Researcher: The target is immunity protein 45 of a polymorphic toxin system from Cupriavidus: MMKIRKLLDIRERSIRYGSVFRVLGKWPYEPLVDFLLVYSPGCDRKSNLVVSTGHKAGLIMERLPLESSLEHGANGISTKWAISNWDEWIYPDCPIEDVFVID

The starting binder is an antibody Fv: VH: EVQLVESGAEVKKPGSSVKVSCMASGGTIIFDIVSWVRQAPGQGLEWMGGIFVIYKTTNYAQKFQGRVTITADASTSTVYMELSSLRSEDTAVYYCARRNAGSRDPSLPYALDVWGQGTTVTVSS VL: QSALTQPASLSGSPGQSITISCSGSSSNIGDNNFISWYQQHPGKAPKLIIYDVSKRASGVSDRLSGSKSGTTASLTISGLQAEDEADYYCSSLLDYIYTVFGGGTKLTVL

Modelled complex:
């Protein structure tokens, strides 16, 4: 069962790999665009966002810095980091209050 | 598959209001953009307005601006259309129809792929 | 009154091909506007048949095809059959919510 929450309402310390950030698109592009949070073993930047819907599906849109992870084997990225760094690192074209997480 | 089921037929007097419901079953509408489209007897389809459910943003055809209000209750998967100051010209079948903004098909979010059965509203003087 | 112009009626014989036009301004049928076609049999709700100009909806016969040239979209039905007798509407999406419809075409199969 899918759980849909505003990013700003998430209380858990981490957003797990396999979670989806669903964001408002820009006309005339798809109205909702999904960024899948993936783990990339063997890379310096192990947490990546992949566009998983629409015409650009498959694009690695961002490789997140090591600071995005919680210490010691986090199974995702820090919620606090994602909120604080949304505009700089993730997708400023969608205001953070319009971002949903699906897990 | 998602189905849209509309509320039953209404008979109304001029000057009153009508509120038609559109309930989704077999899925959720939270990621849908739902339109209301009416059809007067013997006439074509006329778009009235719509709502992007997750953001609760609306847009309305100029002809109906000020008389129509579209709202949604995501917890019950229901969209409502209220038309006020009814006139005999408002006698029509009222359809709800949706676009699936969360579709994996890159083109389907732009098309009304599921329609309700229609609700007949009769405004008699 | 309609933002999109369609012929009011067309007719054809079984086995023939027929094309329904849908014309608009560049703001209604431009590069960023998404064109859909709907079929409506008497007493029934409309049904999506063509979207994104030329893509067939699930379960729709390959006798139906769509195209666009300039500011005119076209629906072509080849090998006309009695079941094709219906009203046909084109539609364009002007933003994520705002939709316009053509006036509709009544297709008669004689």
């Amino acid at each position: 069962m899918m759980k849909i929450r505003k990013l700003l309402d998430i209380r858990e310390r981490s957003i797990r790999y396999g979670s989806v950030f669903r964001v408002l698109g820009k006309w005339p592009y798809e109205p909702l665009v999904d960024f899948l949070l993936v783990y990339s073993p063997g890379c310096d930047r192990k947490s990546n966002l992949v566009v998983s819907t629409g015409h650009k599906a498959g694009l690695i849109m961002e490789r997140l810095p090591l600071e995005s992870s919680l210490e010691h084997g986090a199974n995702g990225i820090s919620t606090k980091w994602a909120i604080s760094n949304w505009d700089e690192w993730i997708y400023p074209d969608c205001p953070i209050e319009d971002v949903f997480v699906i897990d | 598959e998602v189905q849209l089921v509309e509320s039953g037929a209404e008979v109304k007097k001029p000057g009153s209001s009508v509120k038609v419901s559109c309930m989704a079953s077999g899925g959720t509408i939270i990621f849908d953009i739902v339109s209301w489209v009416r059809q007067a007897p013997g006439q074509g389809l006329e778009w009235m307005g719509g709502i992007f459910v997750i953001y609760k943003t609306t847009n309305y055809a100029q002809k109906f601006q000020g008389r129509v209000t579209i709202t949604a209750d995501a917890s019950t998967s229901t969209v409502y259309m209220e038309l006020s100051s009814l006139r005999s010209e408002d006698t029509a079948v009222y359809y709800c129809a949706r676009r699936n903004a969360g579709s994996r098909d890159p083109s389907l979010p732009y098309a009304l792929d599921v329609w309700g059965q229609g609700t007949t509203v009769t405004v008699s003087s | 009154q309609s933002a999109l112009t369609q012929p009011a009626s067309l007719s054809g014989s079984p086995g023939q091909s027929i094309t329904i036009s849908c014309s608009g301004s560049s703001s209604n049928i431009g590069d960023n506007n998404f064109i859909s076609w709907y079929q409506q049999h008497p007493g029934k709700a409309p049904k999506l048949i063509i979207y994104d100009v030329s893509k067939r909806a699930s379960g729709v016969s390959d006798r139906l095809s769509g195209s666009k040239s300039g500011t005119t979209a076209s629906l072509t039905i080849s090998g006309l059959q009695a079941e094709d007798e219906a009203d046909y509407y084109c539609s364009s999406l002007l933003d994520y919510i705002y939709t316009v419809f053509g006036g509709g075409t009544k297709l008669t199969v004689l």

How does it sit?

Modeller: The structures and effects I describe are computed predictions, plausible but unverified by measurement. Numbering is sequential along each chain. Binder residues are marked VH or VL, and the rest are the target's.

VH Phe31, Phe52, Ile54 and Tyr55 cover a largely hydrophobic strand surface that includes the target's Leu24, Leu32 and Phe100. VH Tyr110 and VL Tyr96 hydrogen-bond to the backbone of the adjoining target loop, Gly25 to Pro31.

Researcher: The first round makes VH I30L and A101Y. VH Ile30 grazes Ile4, and VH Ala101 rests against Pro31 and Leu32. What does the pair do to binding?

Modeller: It weakens predicted binding, so the start remains the running best. VH Leu30 makes no lasting contact, VH Tyr101 keeps only Pro31, and VH Phe31, Ile33 and Phe52 lose some packing. The tyrosine may crowd its neighbours, though neither edit is isolated.

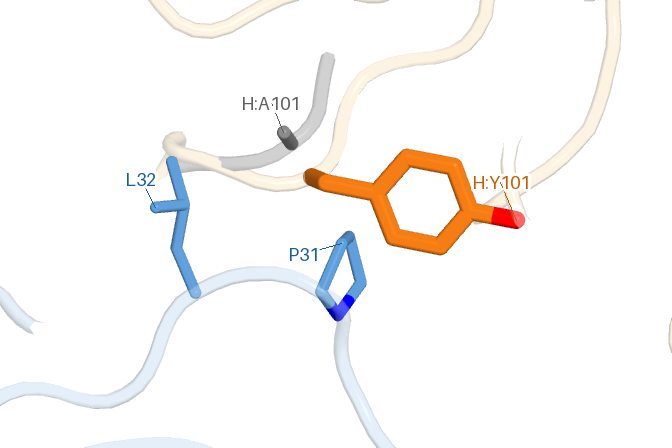
VH A101Y beside target Pro31 and Leu32, with the old side chain gray, the new one orange and target residues blue. The close-ups each come from a single predicted structure, whose polar contacts are dashed; only those that persist from model to model count as bonds in the text.

Researcher: Next are VH F31N and VL N32F, D95M and Y96F. VH Phe31 touches Ile4, Arg22, Leu32 and Ile102. VL Asn32 meets Pro28, VL Asp95 brushes Trp27, and VL Tyr96 lines the loop. Do these improve binding?

Modeller: No, predicted binding is far worse, with no reliable placement of the antibody. Losing hydrophobic cover at VH 31 is one possible cause.

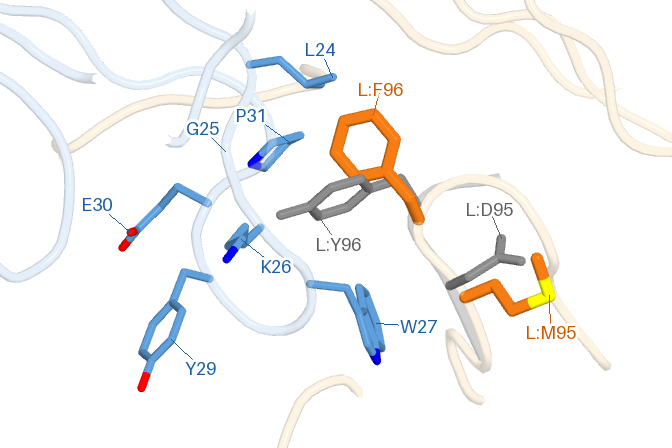
VL Y96F and D95M, overlaid on the earlier pose, along the target stretch from Leu24 to Pro31.

Researcher: Take VH G102H and Y110W with VL F34P and Y96R. VH Gly102 skims Arg22 and Leu32, VL Phe34 covers Trp27 and Pro28, and both tyrosines bond to the loop backbone. Is the effect on affinity positive, negative, or null?

Modeller: About null in the prediction, so the start stays. VH His102 hydrogen-bonds to Arg22 and Asp34. VH Trp110 lies against the loop without bonding, while VL Pro34 and Arg96 give up most loop contact. Gains on the strands may offset those losses.

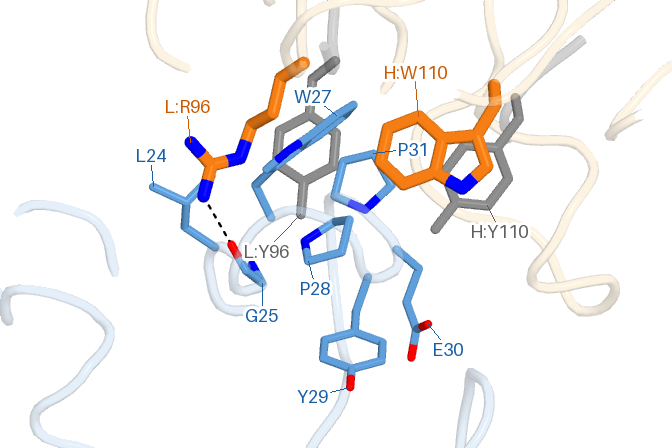
VL Y96R and VH Y110W with target Leu24, Gly25 and Trp27 through Pro31.

Researcher: VH F31E replaces the ring over Ile4, Arg22, Leu32 and Ile102, and VL D95N alters a faint contact with Trp27. Does that leave binding intact?

Modeller: No, it severely impairs modelled binding, and the pose becomes uncertain. Both polar replacements of VH Phe31 occur in poor variants, suggesting that this patch prefers a hydrophobic partner despite Arg22.

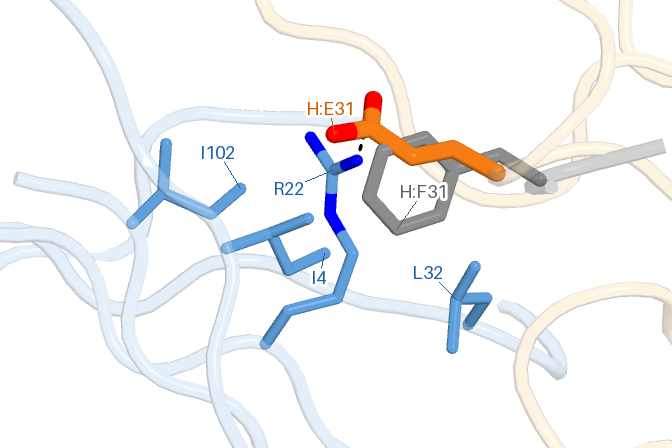
VH F31E among target Ile4, Arg22, Leu32 and Ile102.

Researcher: Consider VH Y110H with VL L93Q and Y96F. All three old residues touch Trp27, and the tyrosines bond to the loop backbone. Should this combination be avoided?

Modeller: Yes, predicted binding drops. VL Gln93 and Phe96 still reach Trp27, but the tyrosines' hydrogen bonds are gone and VH His110 only grazes Glu30. VH Pro106 and Pro109 also lose contact. That VH loop probably shifts, and its new contacts elsewhere seem not to compensate.

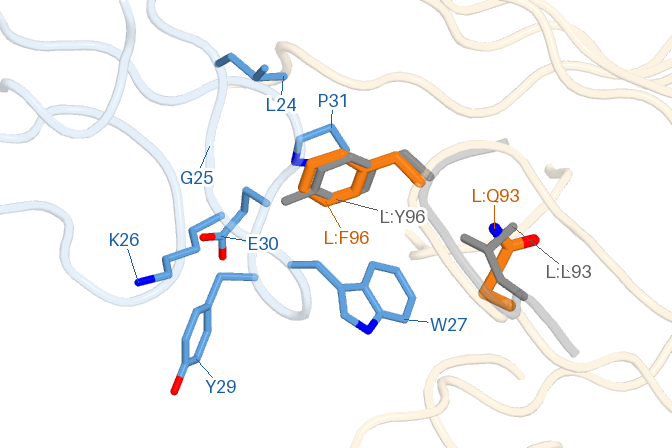
VL Y96F and L93Q near target Trp27 and its neighbours.

Researcher: This round combines VH S107A with VL F34H, D95S and Y96F. VH Ser107 has no lasting contact, VL Phe34 covers Trp27 and Pro28, VL Asp95 brushes Trp27, and VL Tyr96 bonds to the loop. What happens to binding?

Modeller: Predicted binding strengthens, and all four edits enter the running best. VL His34 keeps Trp27 and adds a hydrogen bond to the Pro28 backbone. VL Phe96 lies along the loop and reaches Leu24, while the other two positions stay peripheral. The histidine's bond may help, but it isn't isolated. The hydroxyl at VL 96 appears dispensable here.

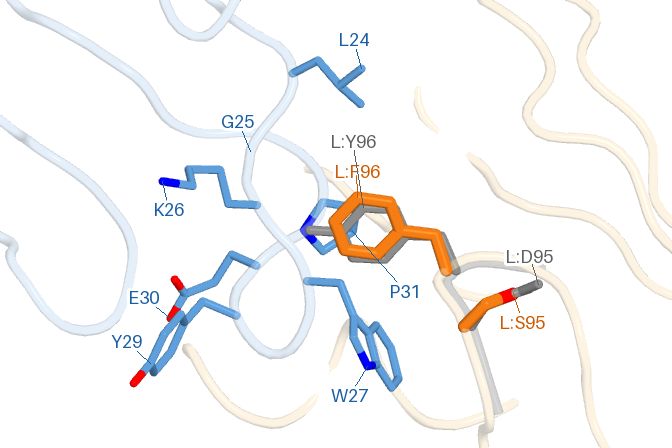
VL Y96F and D95S with target Leu24 through Trp27 and Tyr29 through Pro31.

Researcher: On that design come VH P106N and P109Y with VL L94E. The prolines touch Gly54 and Pro31 respectively, and the leucine skims Trp27. Do they improve binding?

Modeller: No, computed binding is much worse, with no dependable pose. Tyrosine may be too large beside Pro31, though the other edits could contribute.

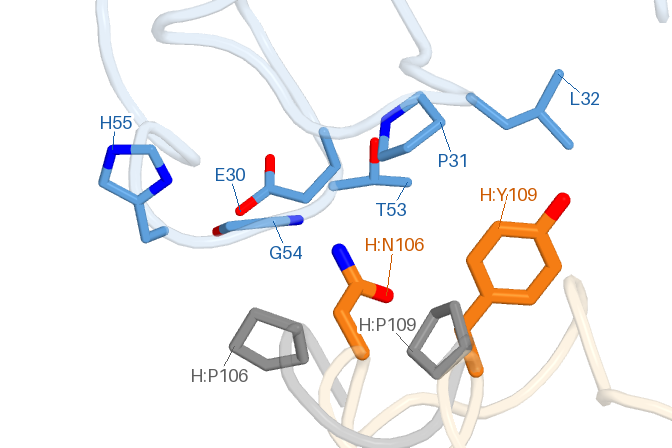
VH P106N and P109Y with target Glu30 through Leu32 and Thr53 through His55.

Researcher: Now VH F52R, I54T and Y110F join VL L93F. VH Phe52 sits against Leu24, Pro31 and Leu32, VH Ile54 against Phe100, and VL Leu93 against Trp27. VH Tyr110 bonds to the loop. Is the effect positive, negative, or null?

Modeller: Strongly negative for predicted affinity, and the pose is unresolved. Putting polar groups on the hydrophobic strands while removing a hydrogen-bonding hydroxyl is plausibly costly.

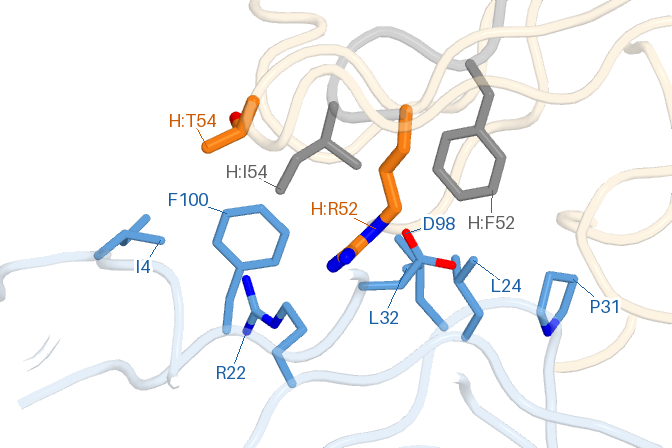
VH F52R and I54T facing target residues including Leu24, Pro31, Leu32 and Phe100.

Researcher: VH F52L changes that same contact with Leu24, Pro31 and Leu32. With it, VL L93F and L94W replace leucines that respectively touch and graze Trp27. Is binding left intact?

Modeller: No, it is predicted to fall sharply, without a settled pose. Leucine may not fill the phenylalanine's space, or the new rings may crowd Trp27.

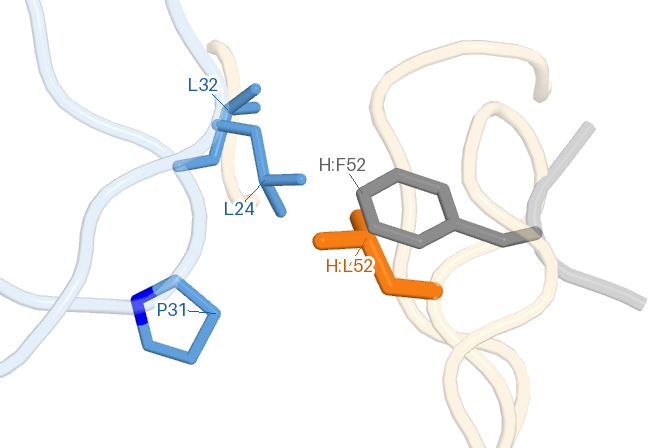
VH F52L beside target Leu24, Pro31 and Leu32.

Researcher: What about VH I54M with VL L93H and S95A? The isoleucine meets Phe100, the leucine meets Trp27, and the serine just reaches Trp27. Should these be avoided?

Modeller: As a set, yes: expected binding drops steeply. No trustworthy pose emerges, so contacts don't explain why such modest edits cost so much.

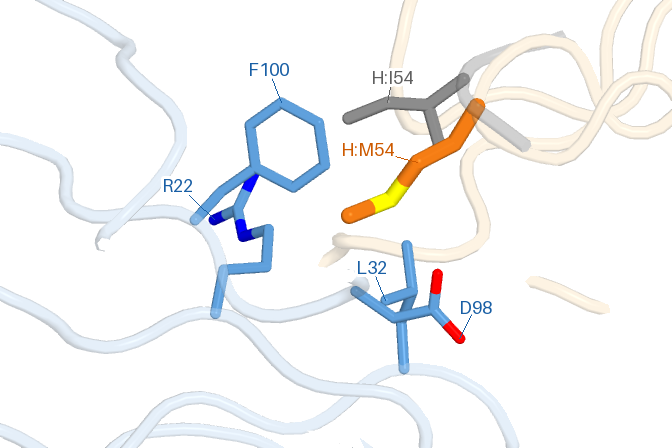
VH I54M with target Arg22, Leu32, Asp98 and Phe100.

Researcher: Next, VH G102L and Y110H accompany VL L93Q. The glycine skims Arg22 and Leu32, the tyrosine bonds to the backbone of Pro28, Tyr29 and Glu30, and the leucine touches Trp27. What do they do to binding?

Modeller: They strengthen it in the prediction, and all three carry forward. VH Leu102 nestles against Arg22, Leu32 and Thr53. VH His110 touches Trp27 and bonds to the Pro28 and Tyr29 backbone, and VL Gln93 keeps Trp27. VH Ala101 gains a backbone bond with Leu32, while VH Arg104 loses its bond to Ser52.

VH Y110H and VL L93Q also appeared in a poorer variant, so context seems to matter, perhaps through the added packing at VH 102 or the inherited edits.

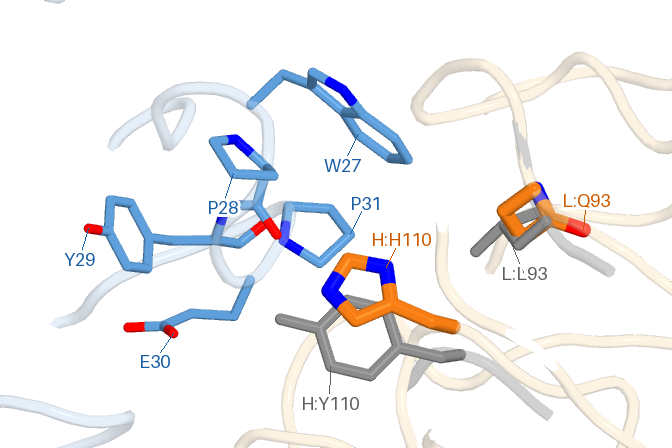
VH Y110H and VL L93Q along target Trp27 through Pro31.

Researcher: VL Q93I and L94W replace a glutamine resting on Trp27 and a leucine grazing it. Do they improve binding?

Modeller: No, modelled binding is far worse, with no clear placement. Both variants carrying VL L94W fare badly, which suggests too much bulk, although it never appears alone.

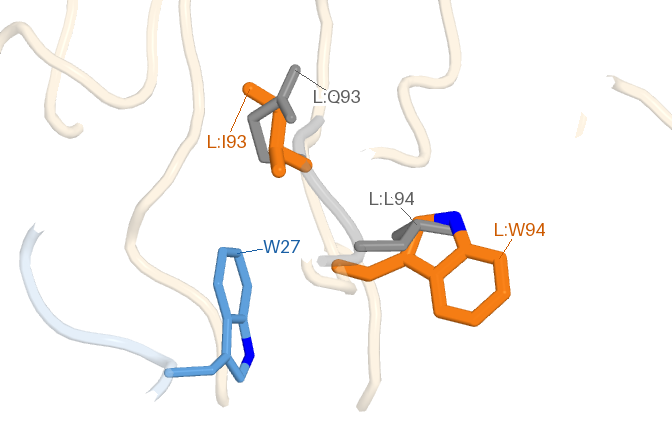
VL Q93I and L94W, overlaid on the earlier pose, beside target Trp27.

Researcher: Take VH F31Y, I33W and Y55W. The phenylalanine covers Ile4, Arg22 and Leu32, and the isoleucine touches Pro31. The tyrosine contacts Leu24, Leu32 and Phe100 and bonds to the Asp98 backbone. Is the effect positive, negative, or null?

Modeller: Negative, with a large predicted loss and an uncertain pose. All three side chains grow, so they may overfill an already snug surface.

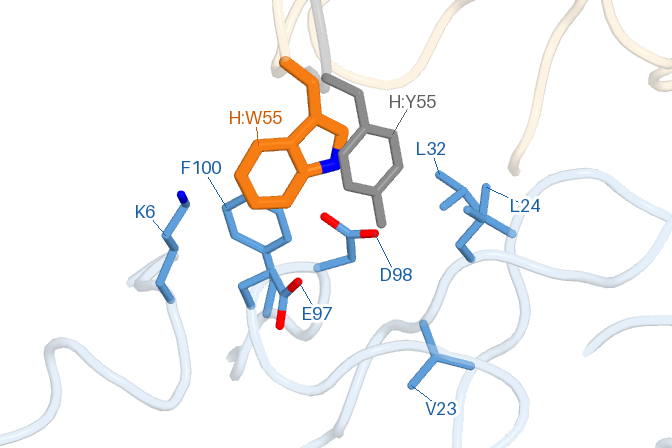
VH Y55W, overlaid on the earlier pose, among target residues including Leu24, Leu32, Asp98 and Phe100.

Researcher: VH S103A and P109A replace a serine brushing Gly54 and a proline against Pro31. Do they leave binding intact?

Modeller: Yes, and they are predicted to improve it, so both join the running best. VH Ala109 keeps Pro31, VH Ala103 has no stable contact, and VH Pro106 gains Glu30. However, VH Ala101 loses its Leu32 bond and VH Leu102 loses Thr53. The loop may settle more comfortably, but the contacts don't explain the gain.

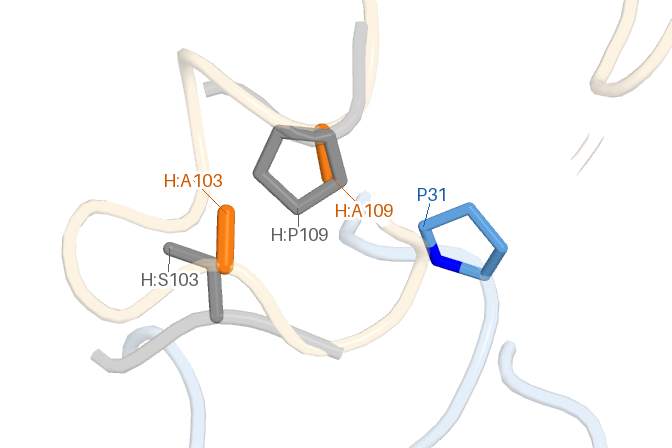
VH P109A and S103A with target Pro31.

Researcher: Now come VH I54V and A109L with VL N32S and F96I. In order, the old residues touch Phe100, Pro31, Pro28, and much of the stretch from Leu24 to Pro31. Should this set be avoided?

Modeller: Yes, computed binding drops greatly, and no pose is convincing. Isoleucine may cover the loop less well than a ring, and leucine, like tyrosine earlier, may be too bulky at VH 109.

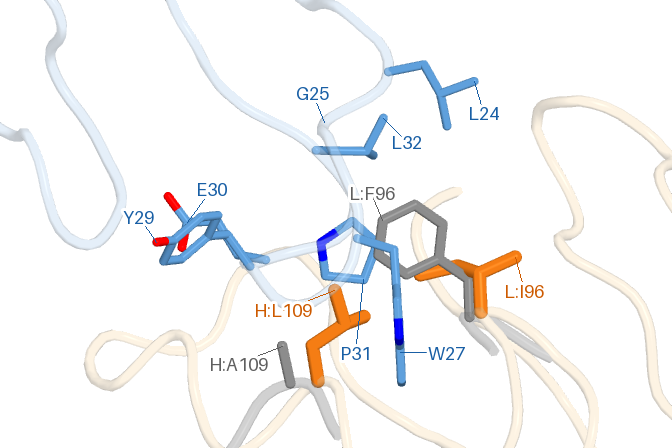
VL F96I and VH A109L, overlaid on the earlier pose, near target residues including Leu24, Trp27 and Pro31.

Researcher: VH F52P and P106E replace the ring against Leu24, Pro31 and Leu32 and the proline against Glu30, Gly54 and His55. Do they improve binding?

Modeller: No, predicted binding is much worse, and the placement is unreliable. Losing the ring probably leaves a gap, and the new glutamate could repel Glu30.

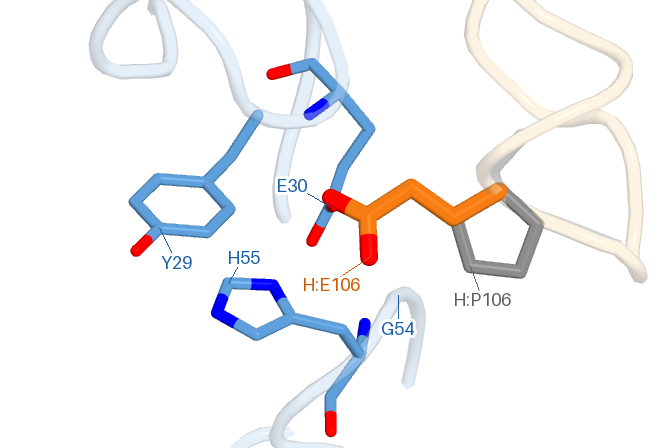
VH P106E, overlaid on the earlier pose, with target Tyr29, Glu30, Gly54 and His55.

Researcher: Consider VH F52S, Y55G and H110K with VL S95Q. The first two rings cover Leu24 and Leu32, the histidine bonds to the loop backbone, and the serine grazes Trp27. Is the effect positive, negative, or null?

Modeller: Heavily negative in the prediction, with no well-defined pose. Removing three rings likely weakens the hold on both strands and loop.

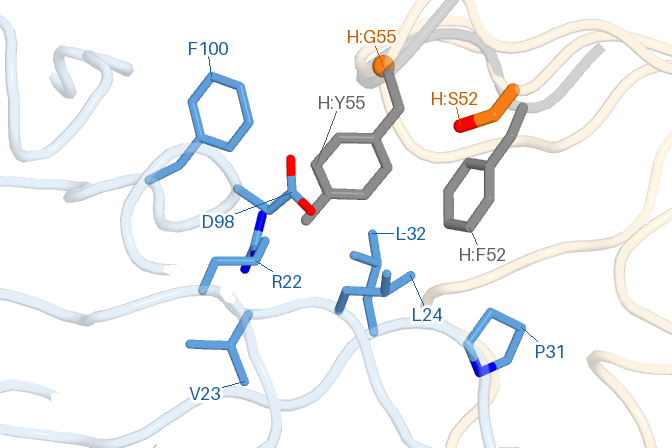
VH Y55G and F52S, overlaid on the earlier pose, facing target residues including Leu24, Leu32 and Phe100.

Researcher: Which design is best overall?

Modeller: The one carrying VH G102L, S103A, S107A, P109A and Y110H with VL F34H, L93Q, D95S and Y96F: VH: EVQLVESGAEVKKPGSSVKVSCMASGGTIIFDIVSWVRQAPGQGLEWMGGIFVIYKTTNYAQKFQGRVTITADASTSTVYMELSSLRSEDTAVYYCARRNALARDPALAHALDVWGQGTTVTVSS VL: QSALTQPASLSGSPGQSITISCSGSSSNIGDNNHISWYQQHPGKAPKLIIYDVSKRASGVSDRLSGSKSGTTASLTISGLQAEDEADYYCSSQLSFIYTVFGGGTKLTVL

Its predicted binding is far better than the start's, and its interface is modelled with confidence.

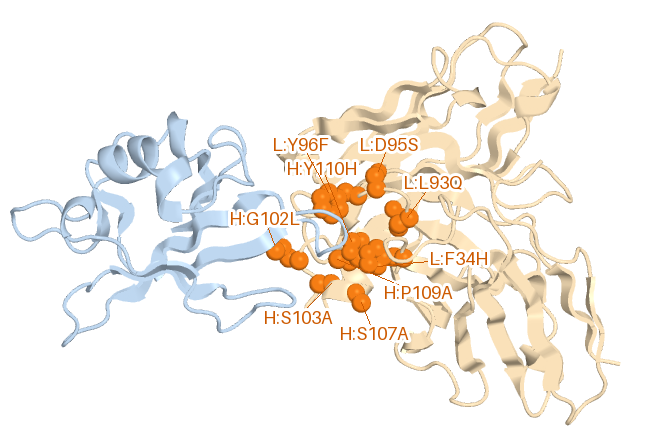
The final complex, with the target pale blue, the binder pale orange and side chains that differ from the start as orange spheres.

Researcher: What does this target want from a binder?

Modeller: On the strands, the predictions favor closely fitted hydrophobic side chains: VH Phe31 over Ile4 and Leu32, VH Phe52 over Leu24 and Leu32, VH Ile54 on Phe100, and VH Leu102 against Arg22 and Leu32. VH Tyr55 adds both packing and backbone hydrogen bonds.

On the loop, they favor an aromatic ring at VL 96, backbone hydrogen-bond partners such as VH His110 and VL His34, and compact residues at VH 101 and 109 beside Pro31.

They disfavor variants that make VH 31 small or charged, remove the VH 52 ring, or add bulk around Pro31 or at VL 93 and 94. Because the edits come in groups, each of these preferences is an inference.